Side-chain changes in a minibinder against a bacterial SH3 protein

The starting design was a helical minibinder of 83 residues, set against the ligand-binding protein SH3 from an Acidobacteriota bacterium (possibly a single domain of it). All structures and effects on binding below are estimates from structure prediction, and none was measured.

Target: MQTPHRKVRIKLEHRIEYPDPIRVEAGERVNVGREDADSPGWKWCKAADGREGWVPVELLSGEGAEATVLQDYSARELEVRPGEEVIVEEARHDWLLVRNGEGKRGWIPAWNTEPL

Starting design: SAEEAAERIVEAISDGSLDSYPEPVRQLLRDSGDPPEAYSSFLRTARRIRHLLAEGASVEELQEKFPGLFERHPELAEAIERR

The predicted pose of the binder on its target:
């Protein structure tokens, strides 16, 4: 459950490398790969449609090479530039799911932001 | 060489241009035999390193925070020291 949304300001630019990463709905099965040793809490997953990306470990049910996704999730990131203000919708493992003034949503690194 | 790649990578981290110079990173990862998703992990970690360096982090602090990266690519620590 979210409290009233907070806003943060972007201090460091974020650009996207993967324009069409994994997107899954609750109940979908995914192939589960390695956890990122330098960013704990994220596992590389592959959906049935072939899209891949980092998924928070707490959204994966089970252990081993496959898991059921526990809630709708998109690994989509958002391109942001210094000075932008965005609304924080979720925070997971040093990343923020944010919404910008154009209504677009995506993940950005928390350390690219500062409080207002 | 690994040293040359590391120097180019650290310059790109420092000036924020790493996404514009993917080949040094891809070469480093190919030479170490890293899996395909390692590129995404590397970029995420490099962006964090840029932030920490901008806040004054030492090489020792970075090595403690990212032991996987610096075990696999010790030349990066030397390149950061020389920056």
């Amino acid at each position: 459950m979210q409290t009233p949304h907070r806003k943060v300001r972007i201090k460091l630019e974020h650009r996207i490398e993967y324009p069409d990463p994994i997107r899954v709905e609750a109940g979908e099965r995914v192939n589960v790969g390695r956890e990122d040793a330098d960013s704990p809490g994220w596992k590389w997953c592959k959906a049935a449609d072939g899209r891949e990306g980092w998924v928070p470990v707490e959204l994966l049910s089970g252990e081993g090479a496959e898991a059921t996704v526990l809630q709708d999730y998109s690994a989509r990131e958002l391109e942001v530039r210094p000075g932008e203000e965005v609304i924080v919708e979720e925070a997971r493992h040093d990343w923020l799911l944010v919404r910008n003034g154009e209504g677009k949503r995506g993940w950005i690194p928390a350390w690219n932001t500062e409080p207002l | 060489s690994a040293e040359e790649a590391a120097e180019r990578i650290v310059e790109a981290i420092s000036d924020g241009s790493l996404d514009s110079y993917p080949e040094p990173v891809r070469q480093l990862l190919r030479d170490s035999g890293d899996p395909p998703e390692a590129y995404s992990s590397f970029l995420r970690t490099a962006r964090r390193i840029r932030h920490l360096l901008a806040e004054g982090a030492s090489v020792e602090e970075l090595q403690e925070k990212f032991p996987g990266l610096f075990e696999r690519h010790p030349e990066l620590a030397e390149a950061i020291e020389r920056r």

Helix 3 of the binder lay across a tryptophan-rich surface. Its Glu37, Ser40, Ser41 and Arg44 surrounded target Trp54, while Arg48 and His51 reached target Trp111 and Arg48 paired with target Asp94. Along one edge, binder Arg26, Tyr39 and Leu43 met target Glu17, Arg47 hydrogen-bonded to the backbone of target Arg15, and Glu55 paired with target Lys11. Along the other, binder Phe66 and the backbone of Gly68 and Leu69 held target Asp38.

1. Relative to the starting design, Gly33Asp was predicted to make the interaction stronger. Neither residue made steady contact with the target from this binder loop. Elsewhere, binder Ser40 gained packing against target Trp44, and binder Asp34 came near the like-charged target Glu52. Aspartate is less flexible than glycine and may have steadied the approach to helix 3, although the contacts did not establish this. The change was carried forward.

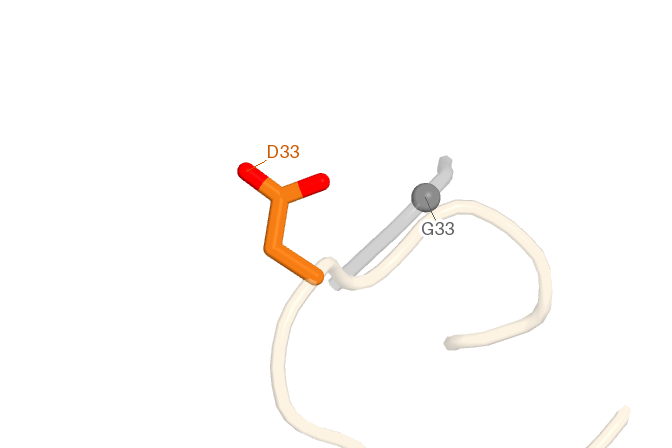
Gly33Asp, with the old binder laid onto the new pose and no target residue near enough to draw; close-ups show old side chains in gray, new ones in orange and target residues in blue. In every panel, a dashed line is a polar contact in that particular model; a bond that most other predictions lack is treated as absent in the text.

2. Asp34Arg/Ser40Trp/His51Gln yielded a binder expected to grip the target far less firmly than the best design so far. No reliable pose emerged. Binder Ser40 had fitted against target Trp44 and hydrogen-bonded to Trp54, where tryptophan may have been too bulky. The design also reversed a loop charge and removed the ring that had met target Trp111, so no single change could be blamed.

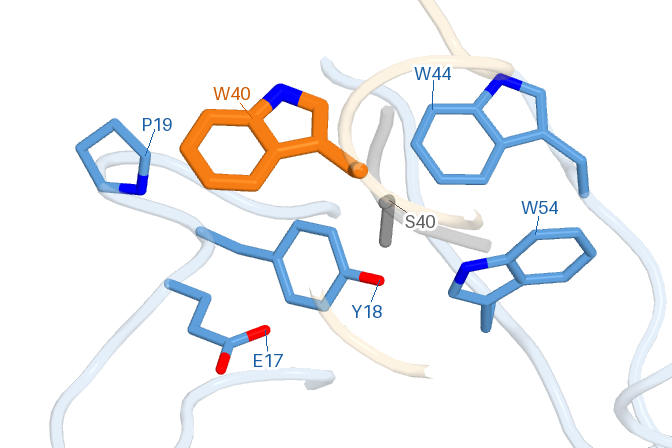
Ser40Trp, with target Glu17, Tyr18, Trp44 and Trp54.

3. The binder with Glu37Ala was predicted to bind about as avidly as the best design so far, and was not kept. In helix 3, glutamate had lain against target Trp44 and Trp54, whereas alanine reached only Trp44. Binder Arg48 also lost packing on target Asp94, and Phe66 and Gly68 lost contact with target Asp38. The unchanged outcome suggested that glutamate contributed little here on balance.

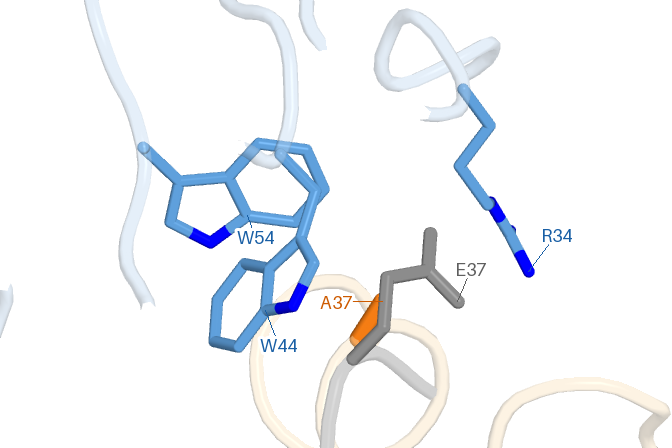
Ser-adjacent helix 3 change Glu37Ala, with target Arg34, Trp44 and Trp54.

4. With Ser40Tyr/Ser41Leu/Leu43Lys modelled, the best design so far remained much the better binder. The variant could not be placed with confidence. The two binder serines had hydrogen-bonded to target Trp54 and Asp36, respectively, and Leu43 had rested on target Glu17. Lysine might in principle complement that glutamate, but enlarging both serines plausibly crowded the helix off the surface. The three effects could not be separated.

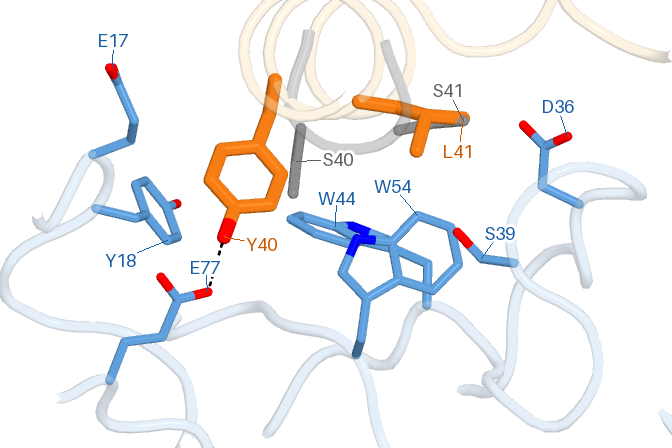
Ser40Tyr and Ser41Leu, with target Tyr18, Asp36, Trp44 and Trp54 among the residues drawn.

5. Arg47Ile, when placed in the best design so far, shifted predicted binding unfavorably. Arginine had reached from helix 3 to hydrogen-bond with the backbone of target Arg15. Isoleucine only grazed target His14, Trp111 and Asn112, and binder Arg48 lost its packing on target Asp94. A short, nonpolar side chain apparently could not replace a long hydrogen-bond donor, and arginine was retained.

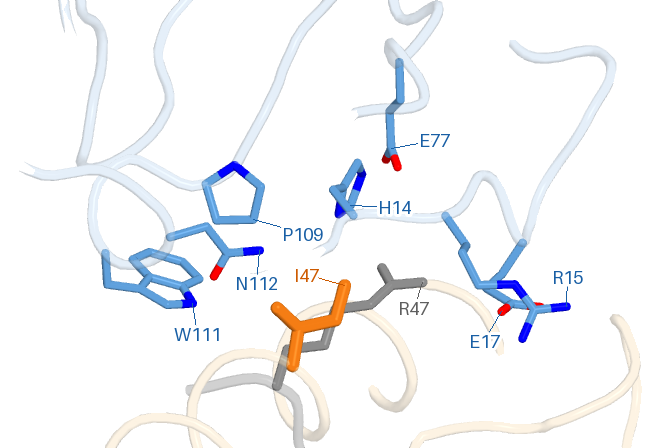
Arg47Ile, with target His14, Arg15, Trp111 and Asn112 among the residues drawn.

6. Variant Tyr39Glu was computed to leave affinity about the same. The tyrosine, in helix 3, had only brushed target Glu17, and glutamate instead hydrogen-bonded to target Tyr18. Binder Glu37 came close to the like-charged target Glu52 as binder Asp34 moved away from it. This edge position seemed to tolerate either an aromatic or an acidic side chain, and the change was not adopted.

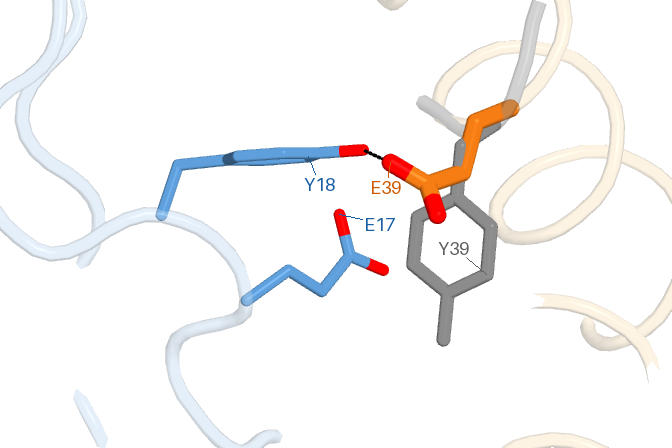
Tyr39Glu, with target Glu17 and Tyr18.

7. Relative to the best design so far, Glu37Arg/Leu69Ile strengthened the predicted interaction. Binder Arg37 kept the packing on target Trp44 and Trp54 and added a salt bridge to target Asp36. Arginine suits such a site because its flat, positive end can lie against aromatic rings and pair with acids. In helix 5, Ile69 kept the backbone hydrogen bond to target Asp38. The new salt bridge offered the more obvious explanation, but neither change was tested alone. Both were carried forward.

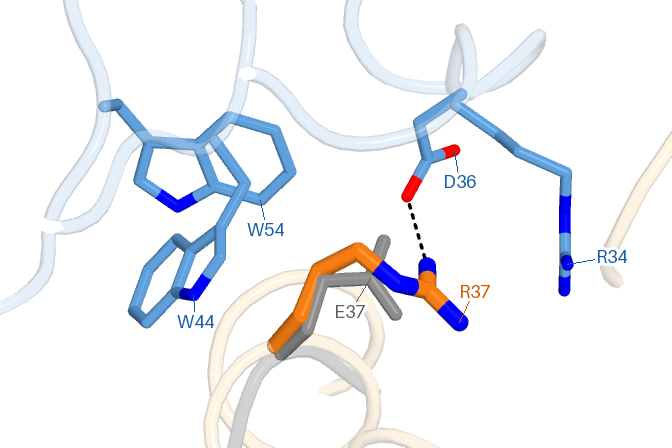
Glu37Arg, with target Arg34, Asp36, Trp44 and Trp54.

8. Asp34Ala gave a binder modelled as gripping the target less firmly than the best design so far. The binder's aspartate had sat near target Glu52, and alanine made no steady contact. Removing a like charge might have been expected to help, so the contacts did not account for the result. The aspartate, which stayed, may have shaped the loop just before helix 3.

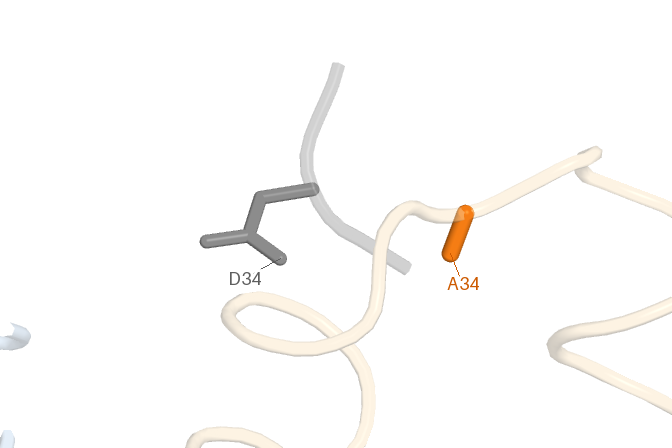
Asp34Ala, with the old binder laid onto the new pose and no target residue near enough to draw.

9. The binder with Tyr39Phe/Thr45Leu/His51Asn was expected to bind far less avidly than the best design so far. Its position on the target was uncertain. The three original helix 3 residues had touched target Tyr18, Asp38 and Trp111, respectively. A larger nonpolar group beside Asp38, or the loss of a ring beside Trp111, could have been responsible, but none of the changes was isolated.

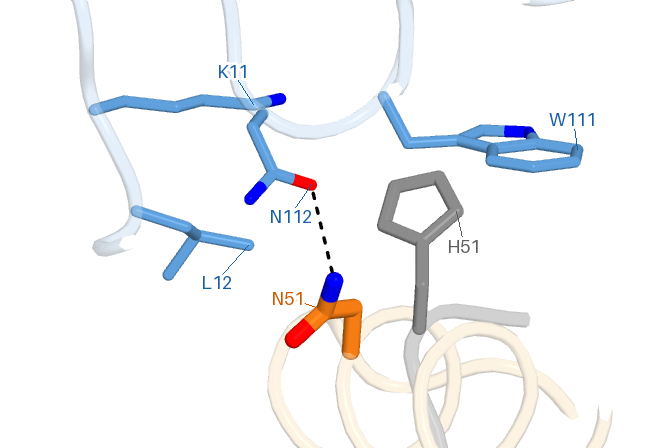
His51Asn, with target Lys11, Leu12, Trp111 and Asn112.

10. When Ser41Met was introduced, the best design so far remained the better binder in the prediction. Serine had hydrogen-bonded to target Asp36 while packing on Trp54. Methionine spread over target Asp36, Asp38, Ser39 and Trp54 but lacked that bond. Binder Arg37 and Arg44 gained hydrogen bonds to the target's Glu35 backbone and Ser39, respectively. These additions apparently did not make up for replacing a hydroxyl with a nonpolar chain against an acidic loop.

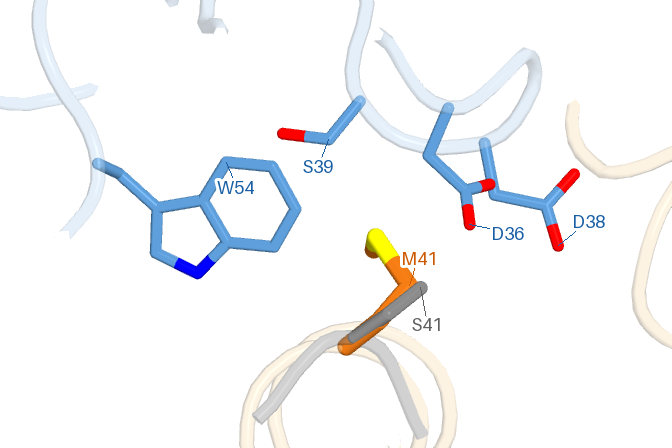
Ser41Met, with target Asp36, Asp38, Ser39 and Trp54.

11. Asp34Ile, placed in the best design so far, shifted computed binding very unfavorably. Like alanine, isoleucine made no steady contact, and this time binder Arg37 also lost its salt bridge to target Asp36. Both replacements removed the like charge near target Glu52, and both fared worse. This supported the inference that binder Asp34 helped position the start of helix 3.

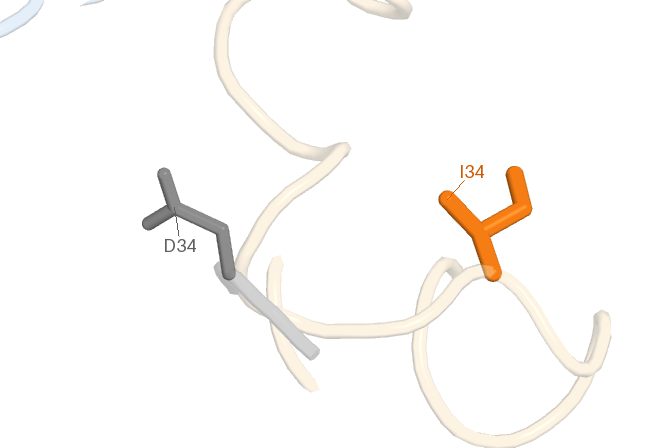
Asp34Ile, with the old binder laid onto the new pose and no target residue near enough to draw.

12. Variant Arg37Lys/Arg44Val was predicted to be strongly affinity-lowering. It had no dependable pose. Binder Arg37 had bridged to target Asp36 and covered Trp44 and Trp54, while binder Arg44 had covered target Trp54 and Trp95. Lysine keeps the charge without the flat end, and valine keeps neither charge nor reach. Since position 37 had earlier tolerated alanine, Arg44Val was the likelier cause, though this was not tested separately.

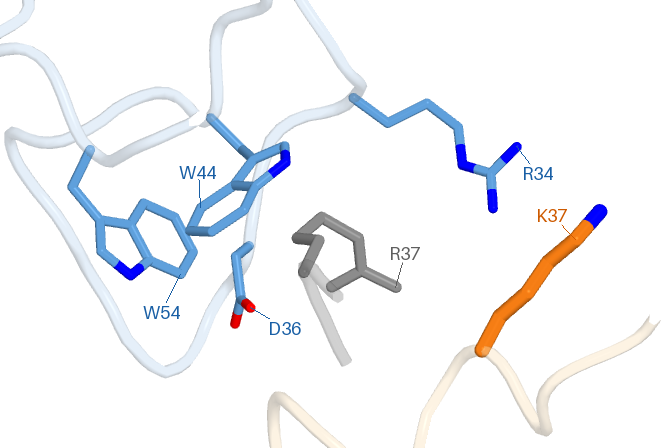
Arg37Lys, with the variant laid onto the earlier design's pose, beside target Arg34, Asp36, Trp44 and Trp54.

13. Relative to the best design so far, Phe66Trp made the modelled interaction much weaker. Either ring packed on target Asp38 from the loop before helix 5. With tryptophan, however, binder Thr45 and Gly68 lost their contacts with Asp38, and Arg48 lost its salt bridge to target Asp94. Binder Arg44 gained packing on target Trp42, but the larger ring seemed to have disturbed more than this repaid.

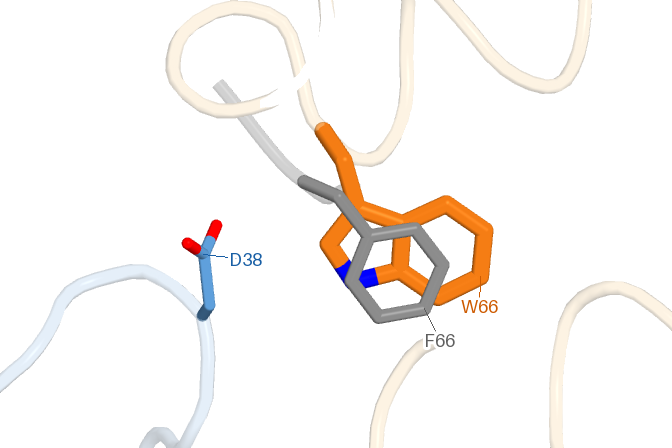
Phe66Trp, with target Asp38.

14. Gly68Arg produced a binder predicted to grip the target much less firmly than the best design so far. Glycine, in helix 5, had made a backbone hydrogen bond to target Asp38, whereas arginine only leaned on target Ala37. Binder Arg37, Arg47 and Arg72 lost salt bridges to target Asp36, Glu17 and Asp38, respectively, although Arg44 gained contact with target Trp42. Close approach of the backbone probably mattered more here than an extra positive charge.

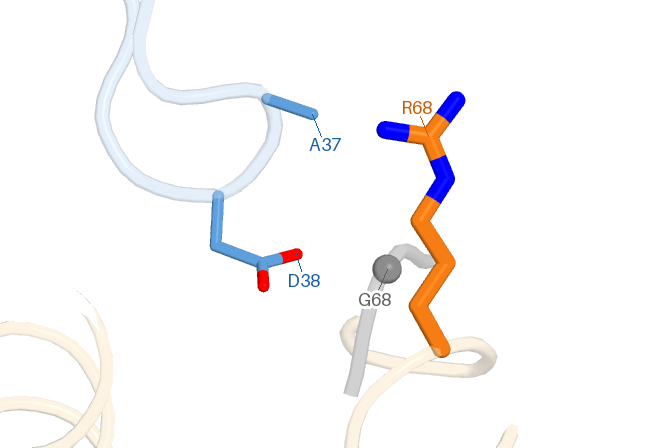
Gly68Arg, with target Ala37 and Asp38.

15. The binder with Val25Ile/Arg48Tyr/His51Tyr was expected to bind more avidly than the best design so far. Binder Tyr48 replaced the salt bridge to target Asp94 with a hydrogen bond and still packed on Asp94 and Trp111. Tyr51 extended the histidine's contact with target Trp111 to Lys11 and Leu12, and binder Pro36 gained a backbone hydrogen bond to target Tyr18. Position 25, in helix 2, had no steady target contact before or after. The tyrosines plausibly covered this partly nonpolar patch better, but individual contributions were unresolved. All three changes were carried forward.

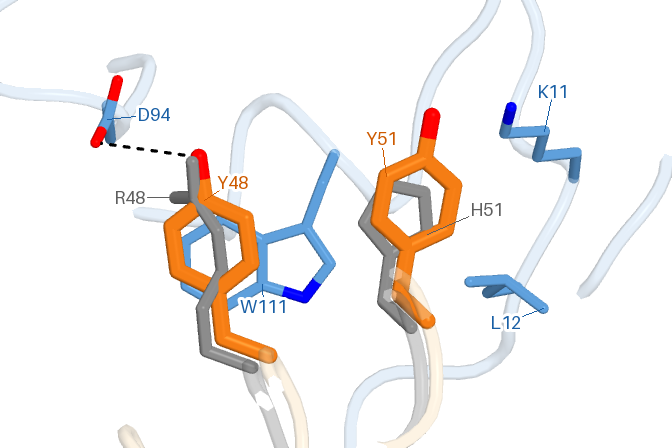
Arg48Tyr and His51Tyr, with target Lys11, Leu12, Asp94 and Trp111.

16. With Tyr51Trp, the best design so far was computed to remain by far the better binder. No credible pose was found. Binder Tyr51 had fitted against target Lys11, Leu12 and Trp111, and the wider double ring was probably too large or poorly shaped for that space. Tyrosine was retained.

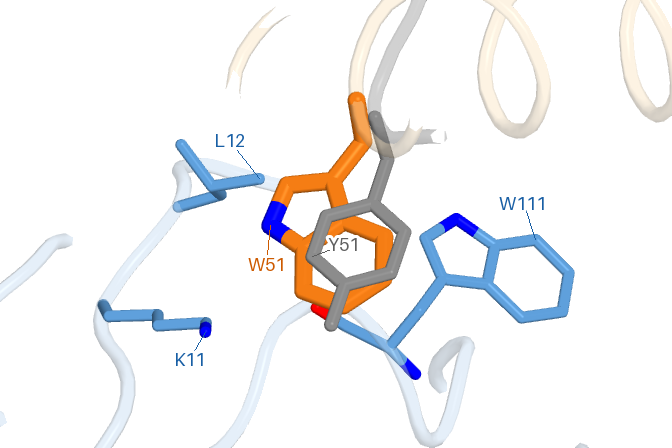
Tyr51Trp, with target Lys11, Leu12 and Trp111.

The best design overall was design 15, carrying Val25Ile/Gly33Asp/Glu37Arg/Arg48Tyr/His51Tyr/Leu69Ile. It had a confidently modelled interface and was predicted to bind far better than the starting design. In this complex, binder Asp33 formed a salt bridge with target Arg34. Binder Arg37 still covered target Trp44 and Trp54, but lay near the like-charged Arg34 and no longer bridged to Asp36.

Final design: SAEEAAERIVEAISDGSLDSYPEPIRQLLRDSDDPPRAYSSFLRTARYIRYLLAEGASVEELQEKFPGIFERHPELAEAIERR

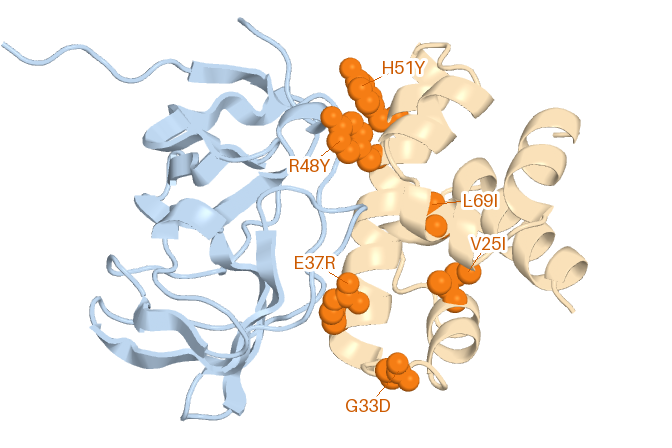
The whole final complex, with the target in pale blue, the binder in pale orange and side chains that differ from the start as orange spheres.

For this target, the predictions favored a helix laid closely over the exposed tryptophans. Binder positions 40 and 41 did best as serines, hydrogen-bonding to target Trp54 and Asp36. Arginines at 37 and 44 covered the tryptophans, with 37 appearing the more tolerant, and arginine at 47 reached the target's Arg15 backbone. Tyrosines at 48 and 51, introduced together with Ile25, suited the patch around target Asp94 and Trp111. Target Asp38 was best held by binder Phe66, the backbone of Gly68 and Ile69, and a salt bridge from Arg72. Aspartates were favored at binder loop positions 33 and 34, while position 39 was permissive. The predictions argued against tryptophan at 51 or 66, arginine at 68, nonpolar replacements at 34, 41 or 47 and, less certainly, bulk at 40 or a short side chain at 44.